# Shaping a nanobody against an Enterobacter kobei DUF4354 protein

The surface covered by this nanobody, on a DUF4354 family protein from Enterobacter kobei, was made of several strands, a short helix and the loops beside them. Acidic side chains were plentiful there, interspersed with hydrophobic residues and a few lysines.

Target sequence: MFYKIIMFVYAALIFPTFASQVDDIAVFAFENSIGSISDNRNEAYVKSFNVTITNLSNEKVDLKGLCLKAFSPDKQSFVLHEADEILLTGSLKGNESLDGQATFVSKNSDVHNASMLKISKSC

Starting nanobody, 123 residues: QVQLVETGGGLVQAGGSLRLSCVASGGLDIIDYLGWFRQAPGKERDFVAGIRISSGKPYYQDSVKGRFTISRDNAKNTVYLQMNSLKPEDTAVYYCKARLLLLSPDDIGNYVWGRGTLVTVSS

This is the structural model for those sequences.
């Protein structure tokens, strides 16, 4: 007479969640200006944002080596053209914020559709 | 064309103070953002402090917050870096860097560097 007793041992496994520095960085961006710049030969389209970067973790984060990217709703991305230096090289203690301006540029008007910013490890 | 000249460097004992000046020939009115950087022997240039020229809003690297103050005097076309509570690790050549207002597509990515001024902090 064989009966298998299947005992479900419930173990509350508390895995420490591996938190990436990038995953714990919130970026808040508000349009500062849009426009175009032209001369006799060329035209460039610009969009700037007032940016706040917040470290949501308890650990210090260096922004050096990370990249700020802008995205349009159709998932087109834009590479940062220039920003205030603190946004590029700043250091954030846990729950600290930094603010500054960032500008994105494109050869056509596509950058004017940019609406969301993220911090990324890939540039 | 803008040229930047740093002055005010010298030898000072730890705990002492120095005031650096960055004079912008061509005027501050064509500058968007001006930053101070420093380079110790054998190291890369590091951001120290910056200022948005239009608003006067300052930005500080964490290591200098509370000790250094950046300011501007538009009438003299000058940006100052007041350095207090100096430490031997503040020893470096200090450079100013200007980001110009975008007046044409050819101005995109144009930066101006000064020649630097040496600050030596003895223990």

All structures and binding effects described here were predicted by computation, not measured in a laboratory. Residues are numbered sequentially along each chain, not by an antibody scheme.

At the start, the binder's CDR loops and framework met the target between His81 and Thr89, while CDR3 also reached the stretch from Ile37 to Glu43. Each variant was made from the baseline, meaning the best design so far, and its swaps were kept only if it was superior.

## Variant 1: Y111H

Tyr111, in the binder's CDR3, only grazed the target's Glu82. With histidine there, the design was superior by the score and became the baseline. His111 packed against Glu82 and hydrogen-bonded to it, suggesting that the smaller ring placed a donor better beside the carboxylate.

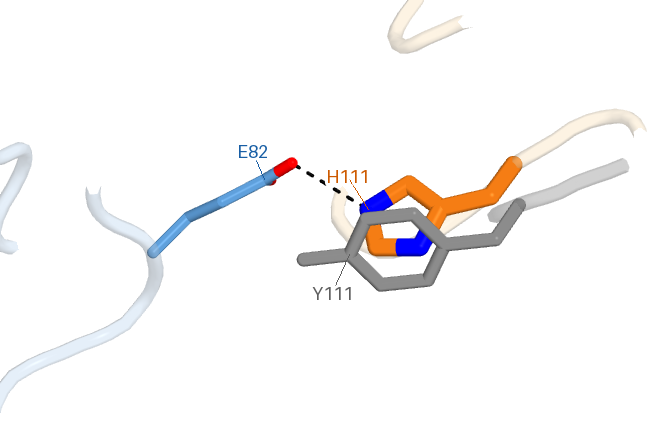
Y111H beside target Glu82, with the old side chain in gray, the new one in orange and the target in blue. The close-ups each come from a single predicted structure, whose polar contacts are dashed; the discussion ignores those that don't recur across predictions.

## Variant 2: S104D

Ser104 in CDR3 made slight contact with the target's Ile37. The aspartate variant was far inferior by the score, and no reliable binding pose emerged. An added negative charge may have been unwelcome beside a hydrophobic residue on an already acidic surface.

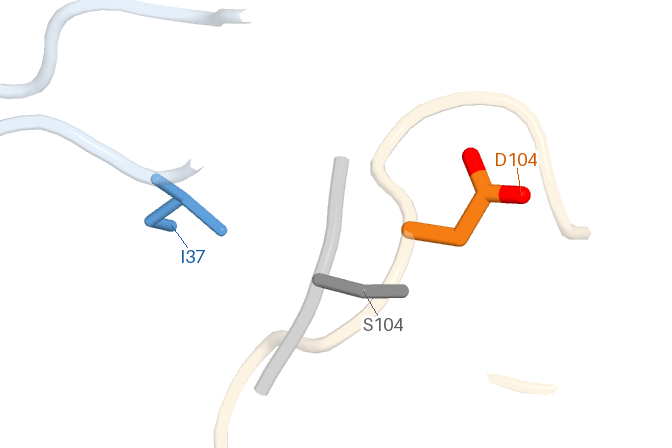
S104D near target Ile37, with the variant laid onto the earlier pose.

## Variant 3: P105A

Pro105 in CDR3 rested against the target's Ile37, Ser38, Asp39, Asn42 and Glu43. By the score, alanine was inferior. It merely brushed the target's Ile37, Asn42 and Ala44, probably because a methyl group was too small to cover this patch.

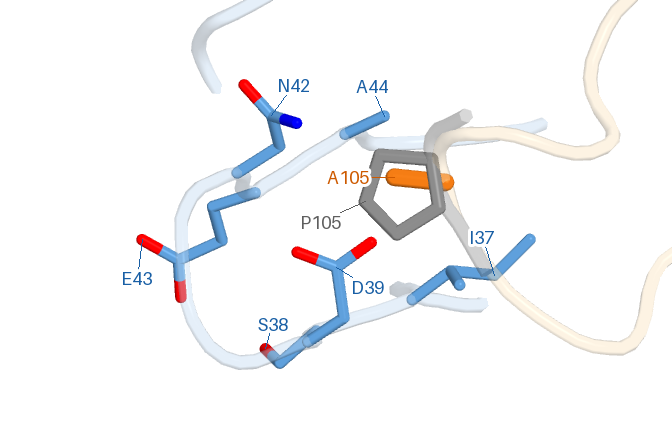
P105A among target Ile37, Ser38, Asp39, Asn42, Glu43 and Ala44.

## Variant 4: L103Q and I108T

Within CDR3, Leu103 lightly touched the target's Ile37, and Ile108 lay against its His81. The double swap proved far inferior and could not be placed confidently on the target. Making both hydrophobic residues polar may have unsettled the loop, but their effects could not be separated.

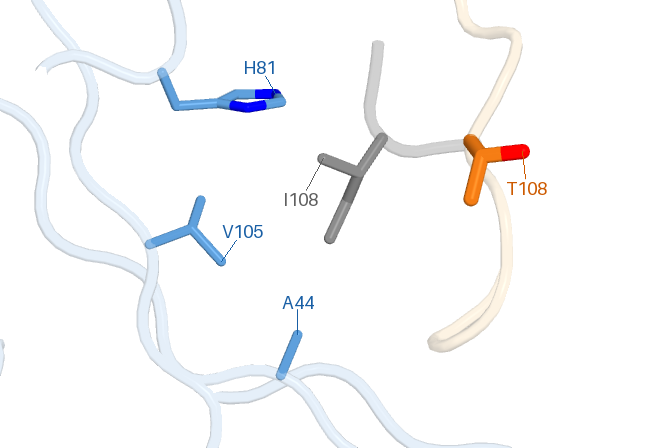
I108T superimposed on the earlier pose, near target Ala44, His81 and Val105.

## Variant 5: R52Y

Arg52 in CDR2 formed a salt bridge with the target's Asp84 and packed against its Gln101. Tyrosine left the design far inferior by the score. The pose became uncertain, plausibly because a neutral ring could not replace the charge pairing.

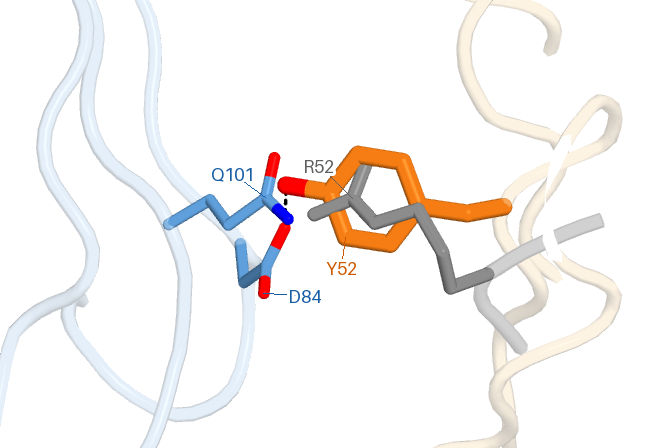
R52Y beside target Asp84 and Gln101.

## Variant 6: L102Y and G109S

In CDR3, Leu102 contacted the target's Ile37 and Val46, while the backbone of Gly109 hydrogen-bonded to its His81. This variant was far inferior, with no dependable pose. The tyrosine hydroxyl may have fitted poorly, or the loop may have needed glycine's flexibility.

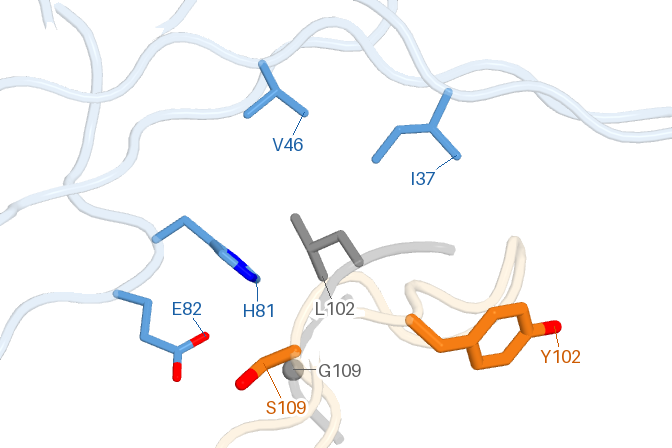
L102Y and G109S laid onto the earlier pose, with target Ile37, Val46, His81 and Glu82.

## Variant 7: Y59N and L102W

Tyr59 in CDR2 lay against the target's Ile86 and Gly100, and Leu102 in CDR3 against its Ile37 and Val46. The pair was superior by the score, and both swaps joined Y111H in the baseline.

Binder Asn59 kept the Ile86 contact and added a hydrogen bond to the backbone of target Asp99. Trp102 spread across the target's Ile37, Val46, His81, Glu82, Thr103 and Val105. Elsewhere, the binder's Pro105 and His111 stopped packing against target Glu43 and Glu82, respectively, and its Gly109 lost the bond to His81. The broad indole ring, the new hydrogen bond or both presumably outweighed these losses.

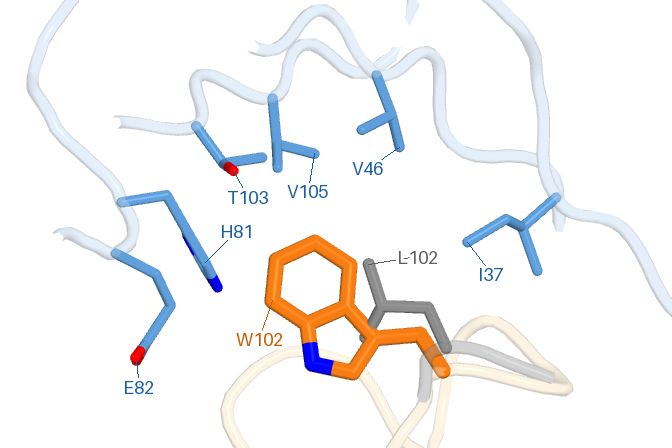
L102W among target Ile37, Val46, His81, Glu82, Thr103 and Val105.

## Variant 8: K97G and D106N

Lys97 in CDR3 formed a salt bridge with the target's Glu85, whereas binder Asp106 sat near the like charge of target Asp39. Swapping both gave a far inferior design without a convincing pose. Losing the bridge, or loosening the loop's base with glycine, probably cost more than any relief of repulsion returned.

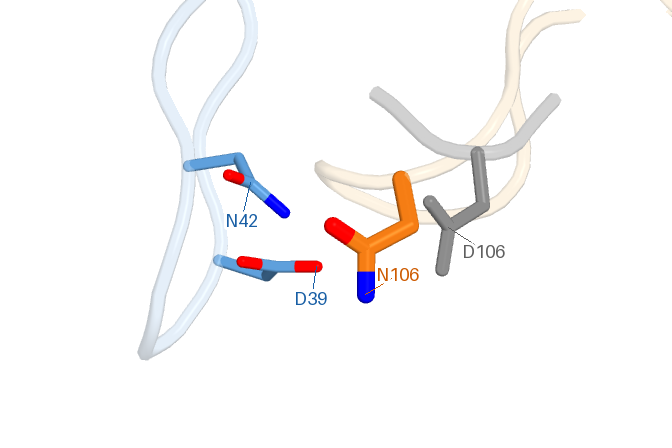
D106N overlaid on the earlier pose, near target Asp39 and Asn42.

## Variant 9: K97Y and S104N

The binder's Lys97 paired with target Glu85, and its Ser104 skimmed target Ile37 and Asp39. By the score this variant was far inferior, and its placement was unresolved. The shared loss of lysine in variants 8 and 9 pointed to the salt bridge, although neither isolated it and position 104 had also been sensitive.

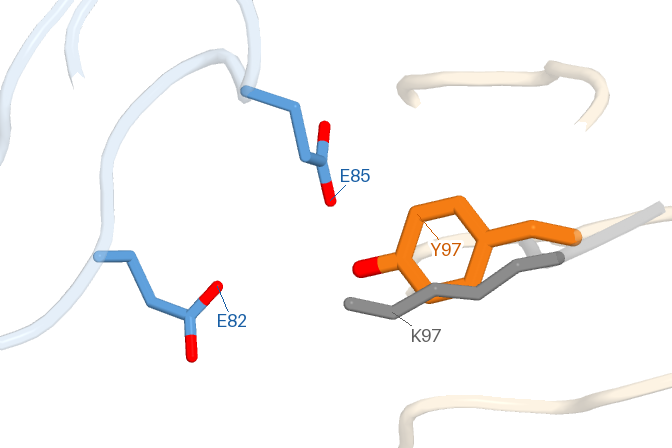
K97Y laid onto the earlier pose, beside target Glu82 and Glu85.

## Variant 10: Y33W and R52F

Tyr33 in CDR1 packed against the target's Asp84, while binder Arg52 bridged to that aspartate and touched target Gln101. The result was far inferior, with no trustworthy pose. Removing the positive charge was a likely cause, though the bulkier tryptophan may have contributed.

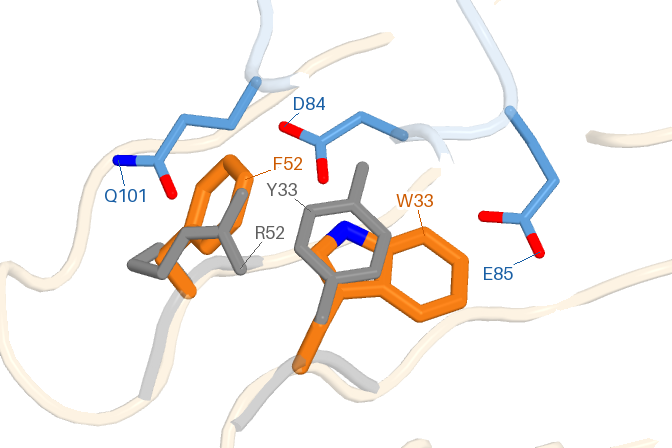
Y33W and R52F superimposed on the earlier pose, with target Asp84, Glu85 and Gln101.

## Variant 11: R52N and N59F

In CDR2, Arg52 engaged the target's Asp84 and Gln101, and Asn59 met its Ile86 and the backbone of its Asp99. These swaps were far inferior by the score and left the pose in doubt. Asparagine lacks arginine's charge and a phenylalanine side chain cannot make asparagine's hydrogen bond, so either could have been responsible.

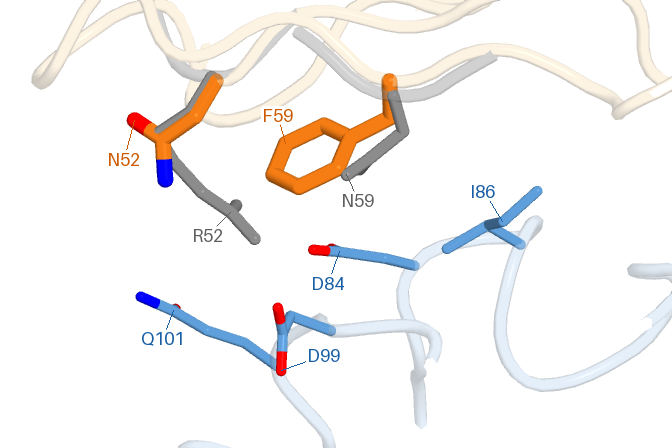
R52N and N59F overlaid on the earlier pose, with target Asp84, Ile86, Asp99 and Gln101.

## Variant 12: I108L

Ile108 in CDR3 now contacted the target's His81 and Val105. Its isomer leucine was inferior by the score. Leu108 retained only His81, and the binder's Asp62 lost a salt bridge with target Lys93. The different branching may have shifted how the binder sat.

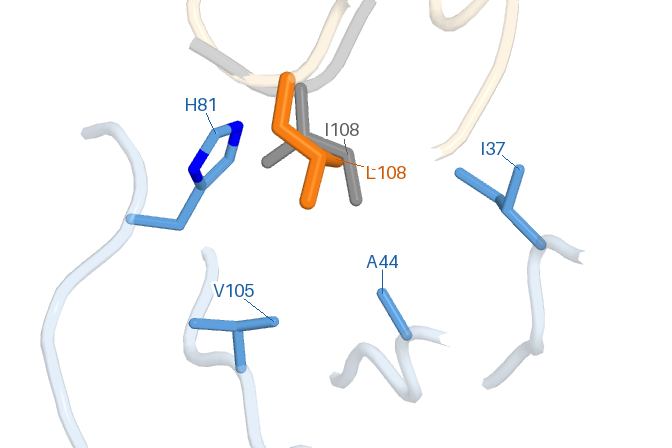
I108L among target Ile37, Ala44, His81 and Val105.

## Variant 13: R52I and R99L

Binder Arg52 paired with target Asp84. Arg99 in CDR3 formed salt bridges with the target's Glu82, Asp84 and Glu85 and hydrogen-bonded to its Ala83 backbone. Replacing both was far inferior, and no credible pose remained. The hydrocarbon side chains probably left the acidic cluster short of partners.

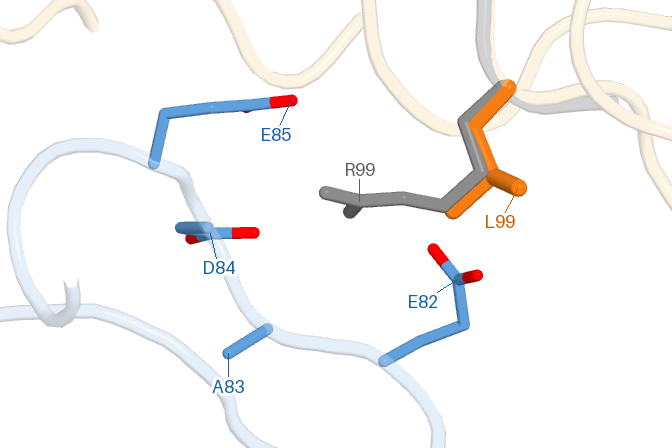
R99L laid onto the earlier pose, facing target Glu82, Ala83, Asp84 and Glu85.

## Variant 14: P105L and D106S

Pro105 in CDR3 covered the target's Ile37, Ser38, Asp39 and Asn42, while neighboring Asp106 lay close to the negative charge of Asp39. By the score the variant was superior, and both swaps entered the baseline.

Leu105 kept proline's contacts and extended to the target's Glu43 and Ala44. Ser106 made no lasting contact, and binder Trp102 no longer packed against target Ile37. Wider packing, reduced repulsion or both could explain the gain.

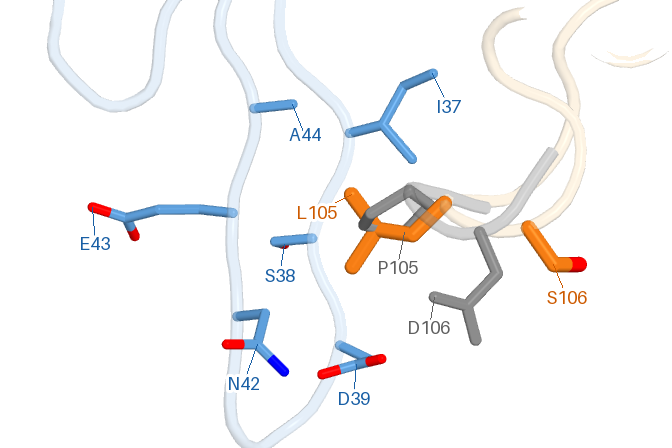
P105L and D106S with target Ile37, Ser38, Asp39, Asn42, Glu43 and Ala44.

## Variant 15: R99N and I108Q

The binder's Arg99 bridged to target Glu82 and Asp84 and bonded to the Ala83 backbone, while its Ile108 touched target Ile37 and His81. The combination was far inferior and yielded no reliable pose. Loss of the arginine's charge was again a plausible cause, although Arg99 was never swapped alone.

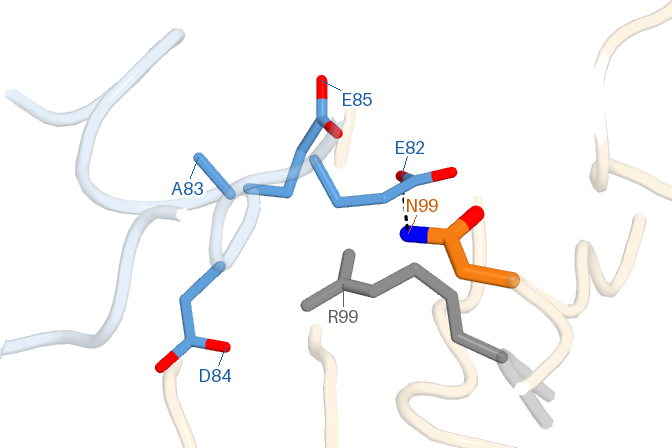
R99N beside target Glu82, Ala83, Asp84 and Glu85.

## Variant 16: R52L

Arg52 in CDR2 still paired with the target's Asp84 and leaned on its Gln101. Leucine was far inferior by the score, with no settled pose. As with tyrosine, bulk without charge apparently could not stand in for arginine.

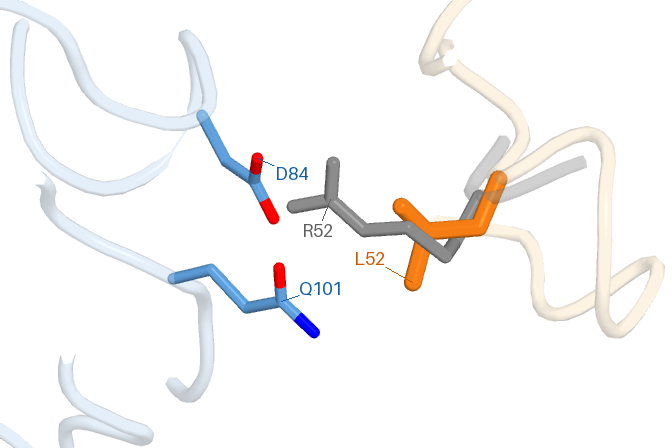
R52L beside target Asp84 and Gln101.

## Variant 17: K57H and N59K

In CDR2, Lys57 grazed the target's Asp99, while Asn59 bonded to that residue's backbone and contacted target Ile86. The variant came out far inferior.

His57 remained a marginal contact. Lys59 kept Ile86, packed against Asp99 and exchanged the backbone bond for a salt bridge, while binder Asp62 lost its bridge to target Lys60. These changes did not readily explain so large a decline.

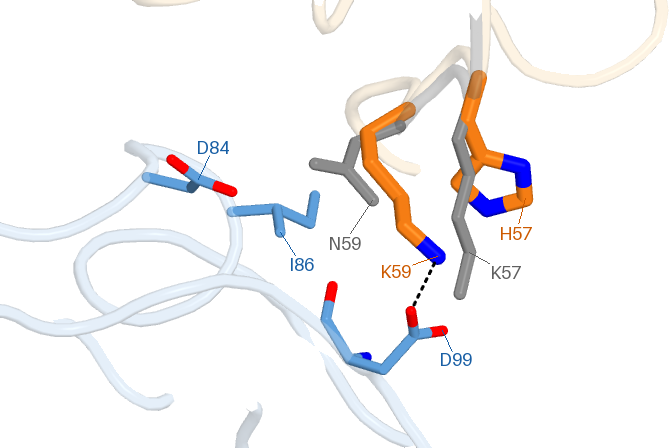
K57H and N59K with target Asp84, Ile86 and Asp99.

## Variant 18: I108A

Ile108 in CDR3 rested against the target's Ile37 and His81. Alanine was about level with the baseline by the score and was not adopted.

Ala108 had no persistent contact, and binder Trp102 lost its packing with target Val46, His81 and Thr103. However, binder Leu103 now packed against target Ile37, and the backbone of binder Ser104 bonded to His81. The loop seemed to compensate by rearranging.

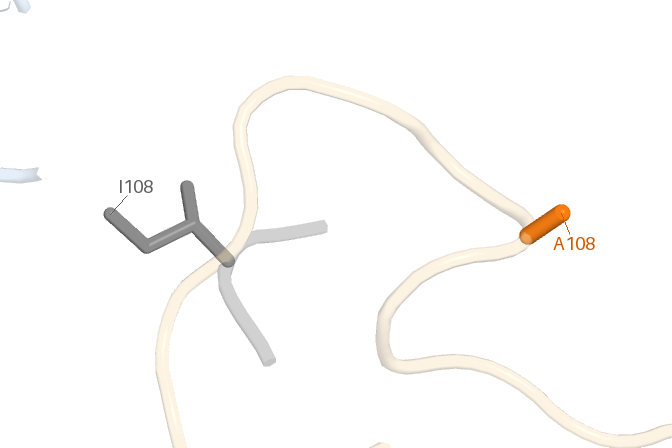
I108A with the old binder laid onto the new pose and no target residue close enough to draw.

## The final design

The best design was variant 14, carrying Y59N, L102W, P105L, D106S and Y111H. It was far superior to the start by the score, and its interface was predicted with confidence.

Final sequence: QVQLVETGGGLVQAGGSLRLSCVASGGLDIIDYLGWFRQAPGKERDFVAGIRISSGKPNYQDSVKGRFTISRDNAKNTVYLQMNSLKPEDTAVYYCKARLLWLSLSDIGNHVWGRGTLVTVSS

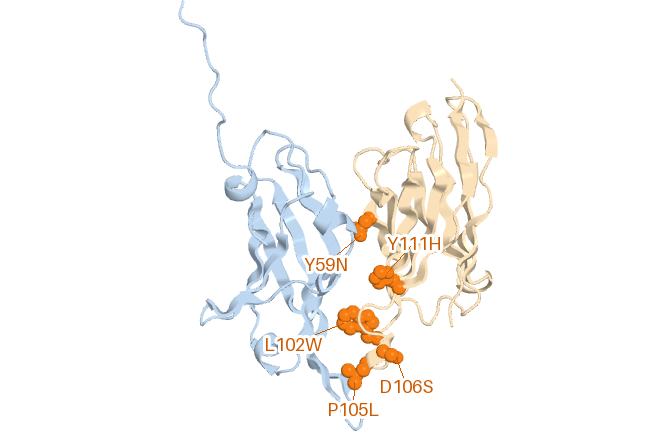
The whole final complex, with the target in pale blue, the binder in pale orange and side chains changed from the start as orange spheres.

## What this target wants from a binder

The predictions favored positive side chains facing the target's acidic cluster: Arg52 against Asp84, Lys97 against Glu85, and Arg99 against Glu82 and Asp84. The evidence was clearest for Arg52, the only one swapped alone. Around this core, the binder's aromatic Tyr33, Phe37 and Phe47 covered target Asp84 through Ile86, and its Glu44 and Asp62 paired with target lysines.

In CDR3, the favored design had large hydrophobic residues, Trp102 and Leu105, and a neutral Ser106 in place of a charge near target Asp39. In CDR2, Asn59 offered a hydrogen bond to the target's backbone. These arrived in pairs, so only His111 earned individual credit.

The predictions argued against removing the core positive charges, placing aspartate at binder position 104, shrinking position 105 to alanine, or combining His57 with Lys59. Position 108 followed no simple size rule, since alanine was tolerated while leucine, on an earlier baseline, was inferior.